Student: The target is a gamma-glutamylcyclotransferase family protein from Betaproteobacteria, with this sequence: MTRVFVYGTLRRGGRNDIQRYQPLPRFVTNARIRGRLYHLGRYPGLALGQGDWVQGEVYEVAPSVLVQLDHLEGLLPQPSGEYHRRNVAVDTPSGPLECLLYEIDPSRIQGRALIEHGDWLQACPPPG

The starting minibinder is: MSLEEQLEAAVRQALETGDNIPFLQFMHKEGPKLSDREIVAIAAAVFGSEEEAERFLDLNGPL

In silico complex, binder last:
């Protein structure tokens, strides 16, 4: 099982909610990370580093789900260059937790709007 | 092949075979070169429905 921090369309109630995958990912905790969340249209991008808090959720996923996420994020079958896997600590109510996440490449955020409040679900509410 | 033709082929492959990997690879590499309206129009032409195209794009969008 791998801990994955999700901050965009994969969040609960999002347009591409991670709970559609099998084996069902296990929700671990709400979490946040320092960085900047950018609006890329149908989806966001997270840039780590200086910034405010970006809201997200941590899930434990089976190896087969991680492969599917890597395909979704364009790392398989060959890295597209848009997103990069990172292993970083995220902030949780129980302290720091090391998680895998997908960081946006710096070349993709030029001229893009910053989501200052750091919450994709507020910026792009689910339909209905 | 033009970007539009490449996108159409990738969407058609996903629809006809269930293999969405070429679509995902195209969108991550070349998608920024097309507007959302162009992407929706091409997908809608393949699906025959803007509603089905929008759902496909939502479920196959990254992150």
């Amino acid at each position: 099982m791998t801990r994955v921090f999700v901050y965009g369309t994969l969040r609960r109630g999002g347009r591409n909610d991670i709970q559609r995958y099998q084996p069902l990912p296990r929700f671990v905790t709400n979490a946040r990370i320092r960085g900047r969340l950018y609006h890329l249209g149908r989806y966001p991008g997270l840039a780590l580093g200086q910034g405010d808090w970006v809201q997200g959720e941590v899930y434990e996923v089976a190896p087969s789900v991680l492969v599917q996420l890597d395909h979704l994020e364009g790392l398989l079958p060959q890295p597209s260059g848009e997103y990069h896997r990172r292993n970083v600590a995220v902030d949780t109510p129980s302290g720091p937790l090391e998680c895998l996440l997908y960081e946006i490449d710096p070349s993709r955020i030029q001229g893009r709007a910053l989501i200052e409040h750091g919450d994709w679900l507020q910026a792009c509410p689910p339909p209905g | 092949m033009s970007l539009e033709e490449q996108l159409e082929a990738a969407v058609r492959q996903a629809l006809e075979t269930g293999d969405n990997i070429p679509f995902l690879q195209f969108m991550h590499k070349e998608g920024p070169k097309l507007s959302d309206r162009e992407i929706v129009a091409i997908a809608a032409a393949v699906f025959g429905s803007e509603e089905e195209a929008e759902r496909f794009l939502d479920l196959n969008g990254p992150l």

Tutor: Every structure and outcome we discuss is computed by a model, not measured in an experiment.

Student: The binder's last residue, Leu63, lies against target Tyr7, Glu73, Tyr83 and Tyr102, and its backbone hydrogen-bonds to Thr9, Leu10 and Glu73. Is binding enhanced by Leu63 to Thr?

Tutor: Yes, predicted binding is greatly enhanced, and this becomes the working design. Thr63 keeps the backbone bonds to target Thr9 and Glu73, nestles against Leu10, Leu72 and Glu73, and adds a side-chain hydrogen bond to Glu73. A small polar residue probably suits this partly polar pocket better than leucine.

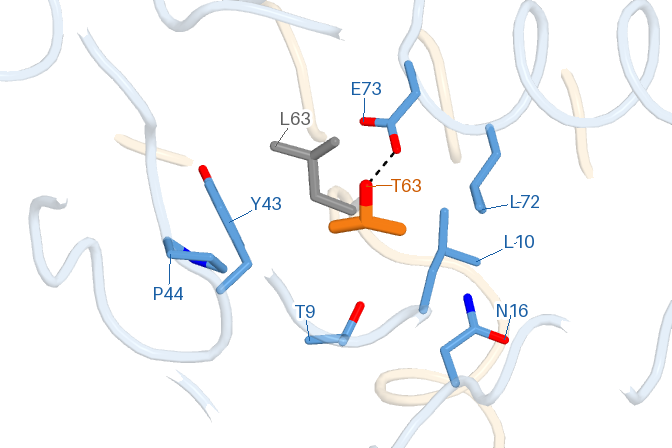
Binder Leu63 to Thr, with the old side chain gray, the new one orange, and target residues including Thr9, Leu10 and Glu73 blue. In every panel, a dashed line is a polar contact in that particular model; the description keeps to bonds found in a majority of the models.

Student: Binder Leu57, in helix 4, rests against target Arg42. If we change Leu57 to Gln, do we lose affinity?

Tutor: Yes, predicted affinity falls sharply. The model cannot place this design reliably, so there are no new contacts to read. Leucine may give the hydrocarbon stretch of the arginine a nonpolar surface that glutamine cannot match.

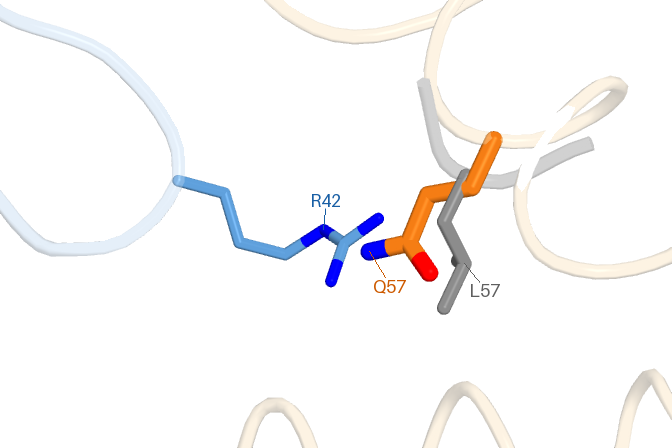
Binder Leu57 to Gln, beside target Arg42.

Student: Binder Leu59, also in helix 4, touches target Asn16 and Arg20, and its backbone hydrogen-bonds to Arg20. If Leu59 to Tyr were the only difference from the working design, would binding remain the same?

Tutor: No, it is predicted to decrease. Tyr59 keeps its interactions with target Arg20 but no longer leans on Asn16, and contacts elsewhere are both gained and lost. The larger ring may nudge the binder into a less favorable position.

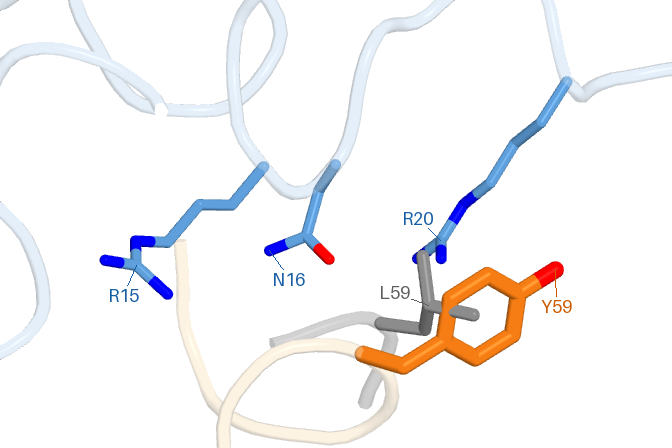
Binder Leu59 to Tyr, with target Arg15, Asn16 and Arg20.

Student: Pro62, in the binder's tail loop, sits against target Tyr43 and Tyr83. Does Pro62 to Ile strengthen or weaken the complex?

Tutor: It weakens the modelled complex severely, leaving no dependable arrangement. Isoleucine is also nonpolar, so proline's ring is probably what matters, restraining the tail while fitting against the tyrosines.

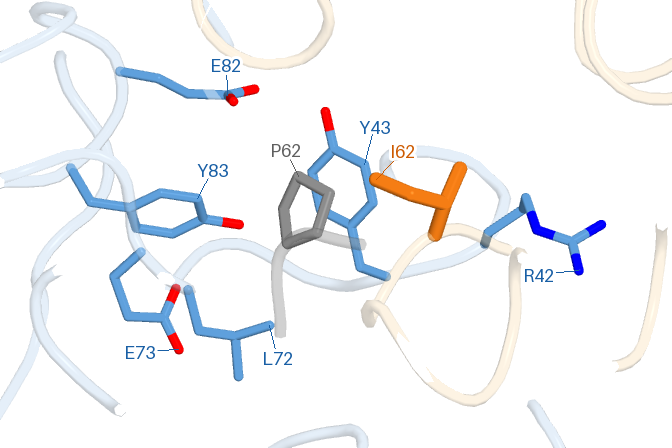
Binder Pro62 to Ile, overlaid on the earlier design's pose, with target residues including Tyr43, Glu73 and Tyr83.

Student: Binder Val40, in helix 3, only grazes target Arg42. Does Val40 to Trp reduce how well the binder holds on?

Tutor: Yes, the predicted hold is much reduced, and the binder's placement becomes uncertain. There may be no room for so large a ring, either beside target Arg42 or among the binder's own helices.

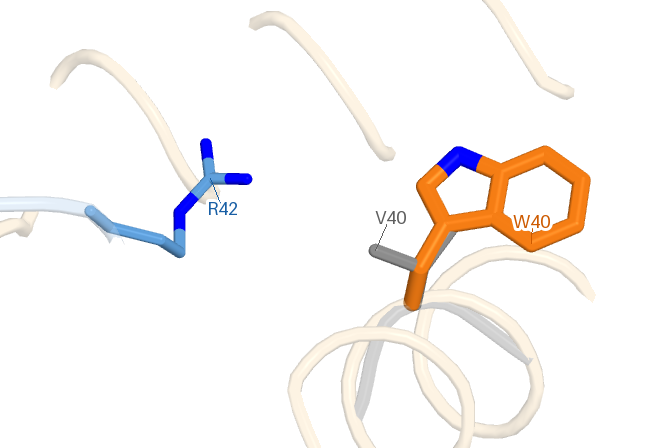
Binder Val40 to Trp, near target Arg42.

Student: Binder Gln25, in helix 2, hydrogen-bonds to the backbone of target Leu76 and Gln78 and touches Pro77. Is binding enhanced by Gln25 to Gly?

Tutor: No, predicted binding is greatly diminished. Gly25 makes no lasting contact with the target. Losing the amide that grips this target loop is the likely cause, and glycine may also loosen the helix.

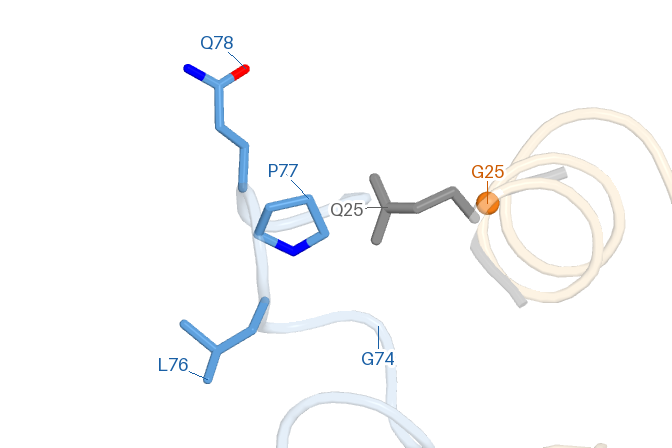
Binder Gln25 to Gly, with target Gly74, Leu76, Pro77 and Gln78.

Student: Binder Pro32, further along helix 2, lies against target Arg108. If we change Pro32 to Phe, do we lose affinity?

Tutor: Yes, computed affinity falls. Phe32 still meets target Arg108, and binder Thr63 picks up contacts, but binder Asp36 and Glu54 lose some interactions with target Arg42, and binder Leu59 leaves target Asn16. A large nonpolar ring may be a poor match for this charged patch.

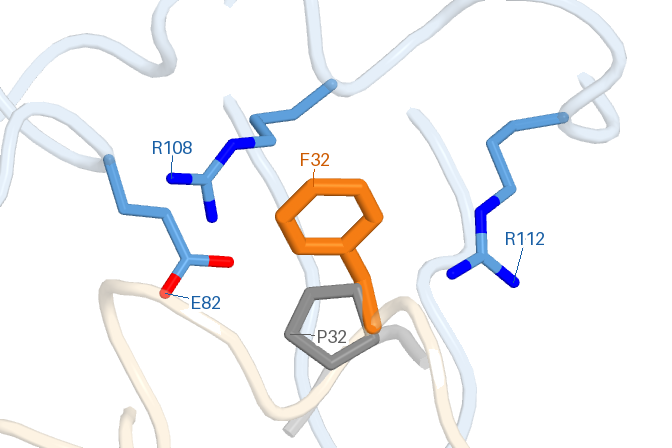
Binder Pro32 to Phe, with target Glu82, Arg108 and Arg112.

Student: Binder Glu54, in helix 4, forms a salt bridge and a backbone hydrogen bond with target Arg42. With Glu54 to Arg as the only difference, would binding remain the same?

Tutor: No, it is expected to decrease steeply, and no trustworthy bound structure emerges. Reversing the charge probably turns attraction to target Arg42 into repulsion.

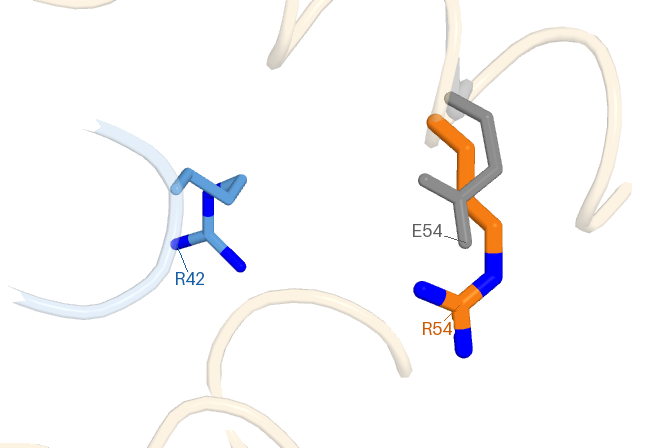
Binder Glu54 to Arg, beside target Arg42.

Student: Binder Thr63 hydrogen-bonds to target Thr9 and Glu73 and touches Leu10 and Leu72. Does Thr63 to Phe strengthen or weaken the complex?

Tutor: It weakens the predicted complex greatly, and the model finds no convincing way to seat the binder. Phenylalanine is probably too bulky for the pocket, and its side chain offers no polar group.

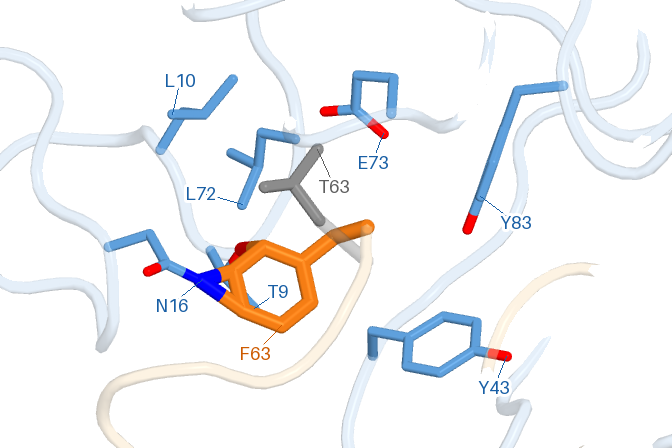
Binder Thr63 to Phe, with target residues including Thr9, Leu10, Leu72 and Glu73.

Student: Back at binder Leu57, which leans on target Arg42, does Leu57 to Met reduce the binder's hold?

Tutor: Yes, the modelled hold is far weaker. Met57 still touches target Arg42, but binder Asp36 and Glu54 lose some contact with that arginine, and binder Leu59 parts from target Asn16. Being nonpolar seems insufficient here, and leucine's branched shape may matter too.

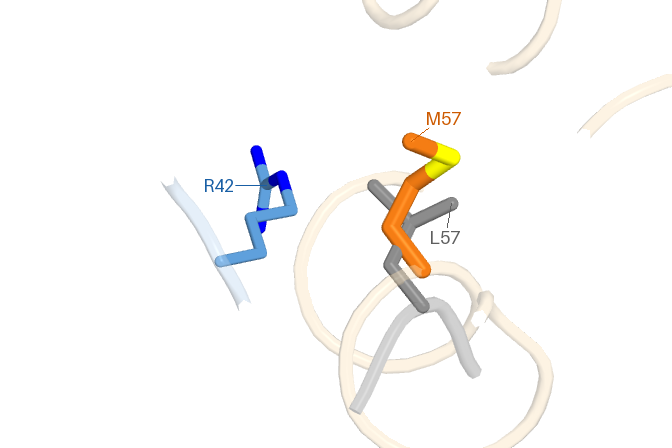
Binder Leu57 to Met, beside target Arg42.

Student: Binder Thr63 sits among target Thr9, Leu10, Leu72 and Glu73. Is binding enhanced by Thr63 to His?

Tutor: No, predicted binding is diminished. His63 hydrogen-bonds to target Thr9 and touches Thr9, Arg15, Asn16 and Leu72, but gives up Leu10 and Glu73. Its polarity may explain why it costs less than phenylalanine, while its ring still seems too large to sit as threonine does.

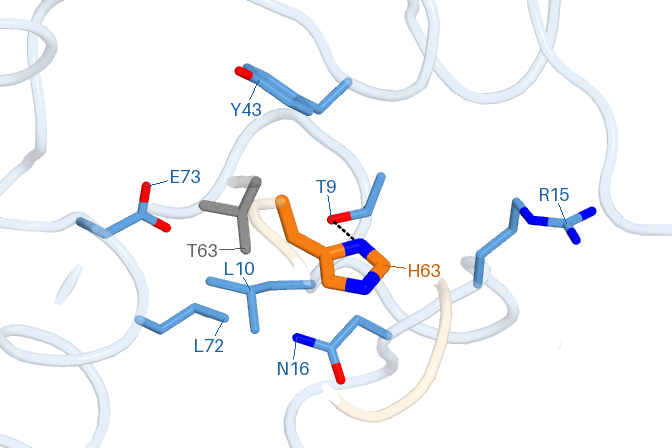
Binder Thr63 to His, with target residues including Thr9, Arg15, Asn16 and Glu73.

Student: Returning to binder Pro32 and its contact with target Arg108, do we lose affinity with Pro32 to Ile?

Tutor: Yes, predicted affinity falls a long way. Ile32 keeps that contact, while the same interactions with target Arg42 and Asn16 disappear as with phenylalanine. A branched nonpolar side chain may sit badly here, though the contacts do not explain the larger drop.

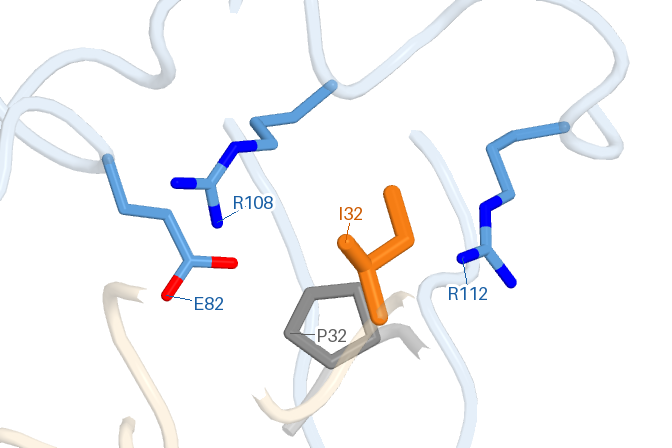
Binder Pro32 to Ile, with target Glu82, Arg108 and Arg112.

Student: If binder Leu57 to Lys were the only difference, replacing the leucine against target Arg42, would binding remain the same?

Tutor: No, it is predicted to decrease drastically, with no reliable placement of the binder. Lysine probably both spoils the leucine's fit and puts a positive charge next to the arginine.

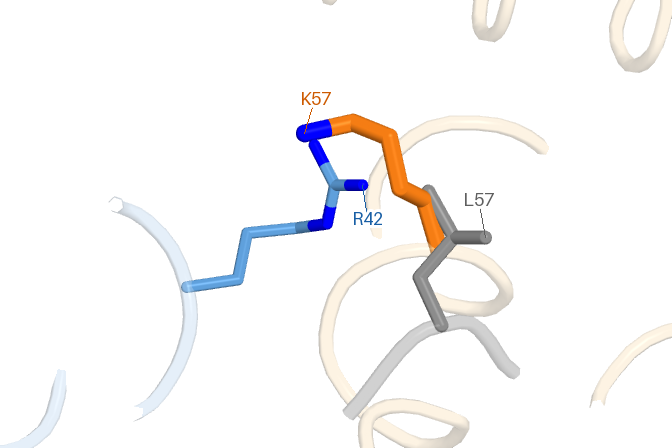
Binder Leu57 to Lys, beside target Arg42.

Student: Binder Asp58, in helix 4, touches target Arg15 and forms a salt bridge with Arg42. Does Asp58 to Thr strengthen or weaken the complex?

Tutor: It weakens the computed complex greatly. Thr58 still reaches target Arg15, but the salt bridge is gone, as is the backbone bond from binder Glu54 to target Arg42. The negative charge is probably what counts between these arginines.

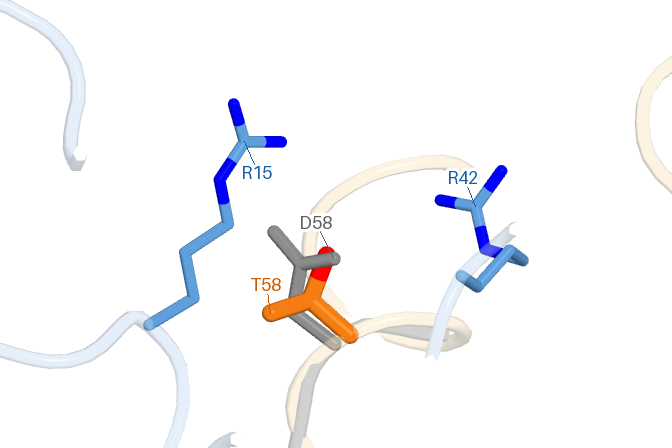
Binder Asp58 to Thr, with target Arg15 and Arg42.

Student: At binder Pro32, which rests on target Arg108, does Pro32 to His reduce the hold?

Tutor: No, the predicted hold becomes much firmer, so the working design now carries His32 as well as Thr63. His32 still lies against target Arg108. In the binder's tail, Gly61 gains backbone hydrogen bonds to target Thr9 and Asn16, and Pro62 to target Thr9, although some contacts elsewhere lapse. Histidine's polar ring may suit the charged surroundings better than phenylalanine or isoleucine, but since they all touch the same arginine, local contacts do not settle it.

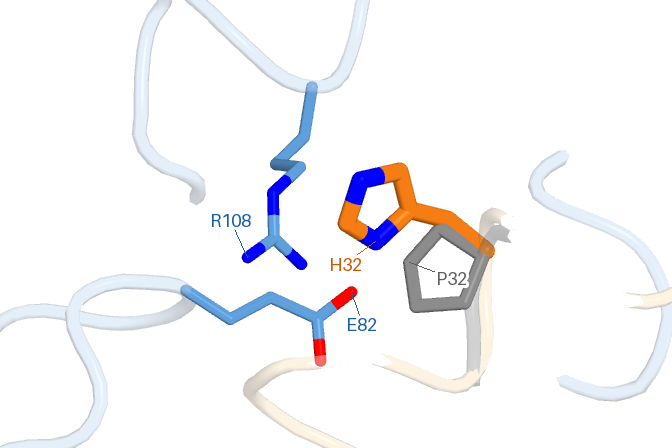
Binder Pro32 to His, with target Glu82 and Arg108.

Student: Binder Gln25 still bonds to the backbone of target Leu76 and Gln78 and touches Pro77. Is binding enhanced by Gln25 to Ala?

Tutor: No, modelled binding is diminished. Ala25 has no persistent contact with the target. Alanine is comfortable in helices, so the loss suggests that glutamine's reach and hydrogen bonds matter in themselves.

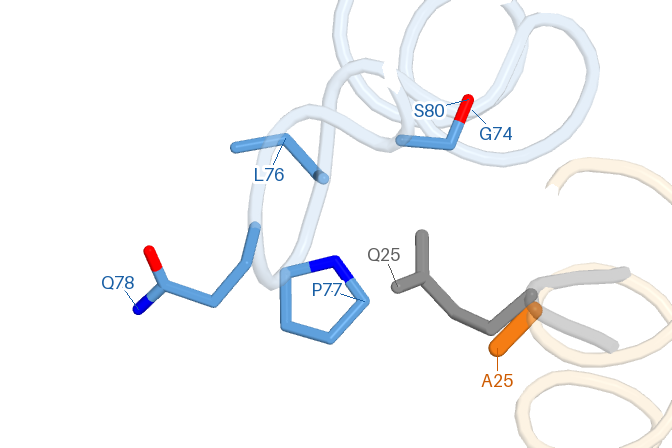
Binder Gln25 to Ala, with target residues including Leu76, Pro77 and Gln78.

Student: If we change binder Leu57 to Trp, where the leucine meets target Arg42, do we lose affinity?

Tutor: Yes, predicted affinity drops heavily. Trp57 touches target Arg42, but binder Asp36 loses its packing and salt bridge there, and binder His28 leaves target Ser80. New hydrogen bonds elsewhere do not compensate. The big ring may crowd the residues gathered around the arginine.

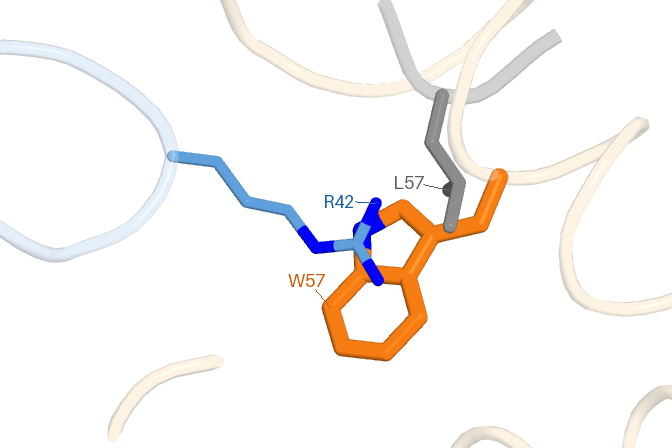
Binder Leu57 to Trp, beside target Arg42.

Student: Binder Asn20, in helix 2, has no consistent contact with the target. If Asn20 to Asp were the only difference, would binding remain the same?

Tutor: No, it is expected to decrease greatly. Asp20 makes no stable target contact either. Binder Thr63 gains a hydrogen bond to target Glu73, while some interactions with target Asn16, Arg42 and Ser80 vanish. The contacts offer no direct explanation, though the new charge might disturb the binder's own structure.

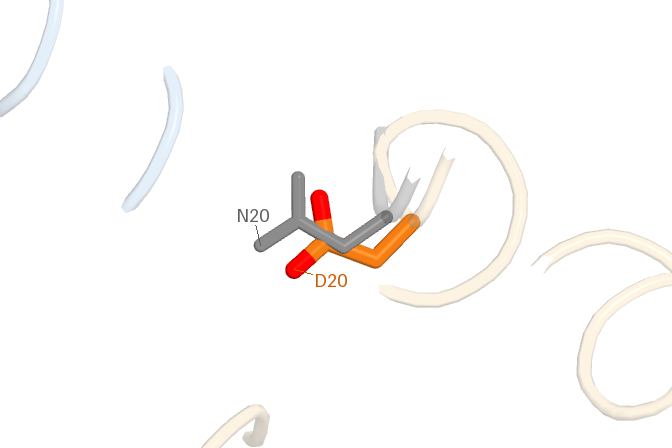
Binder Asn20 to Asp, with no target residue near enough to be drawn.

Student: Which design comes out best overall?

Tutor: The one combining Leu63 to Thr and Pro32 to His, which is predicted to bind far better than the start and has a confidently modelled interface. Its sequence is: MSLEEQLEAAVRQALETGDNIPFLQFMHKEGHKLSDREIVAIAAAVFGSEEEAERFLDLNGPT

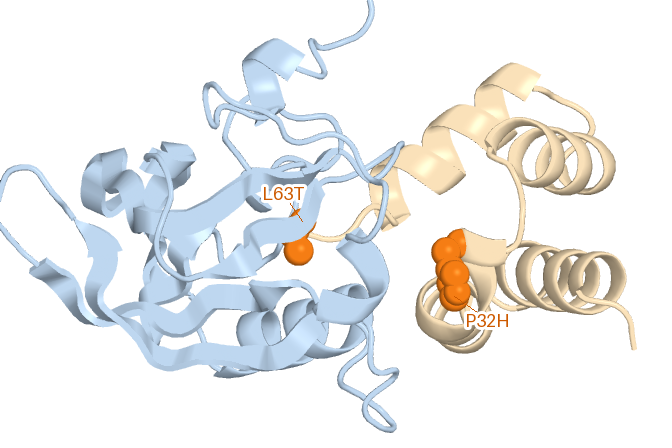
The whole final complex, with the target pale blue, the binder pale orange, and binder Thr63 and His32 side chains as orange spheres.

Student: What does this target want from a binder?

Tutor: The predictions favor a tail that ends in a small polar residue and offers its backbone to target Gly8, Thr9 and Asn16. Binder Pro62 fits against target Tyr43, Glu73 and Tyr83. In the final complex, binder Thr63 lies against target Tyr7, Glu73 and Tyr83, and its side chain bonds to the backbone of target Pro44 rather than to Glu73.

Around target Arg42, they favor acidic side chains at binder positions 54 and 58, with Asp36 also forming a salt bridge. Leucine is preferred at 57 over every alternative tried, and at 59 over tyrosine.

Along binder helix 2, they favor Gln25 for reaching the backbone of target Leu76 and Gln78, and His32 beside target Arg108. Binder Ile21, Leu24, His28 and Lys29 also line this face, though no edit tests them.

They disfavor bulky residues at binder positions 40 and 63, replacing Pro62 with isoleucine, removing or reversing negative charge near target Arg42, shortening Gln25, and large nonpolar residues at 32. They also favor keeping binder Asn20 over aspartate, even though it lies outside the contact surface.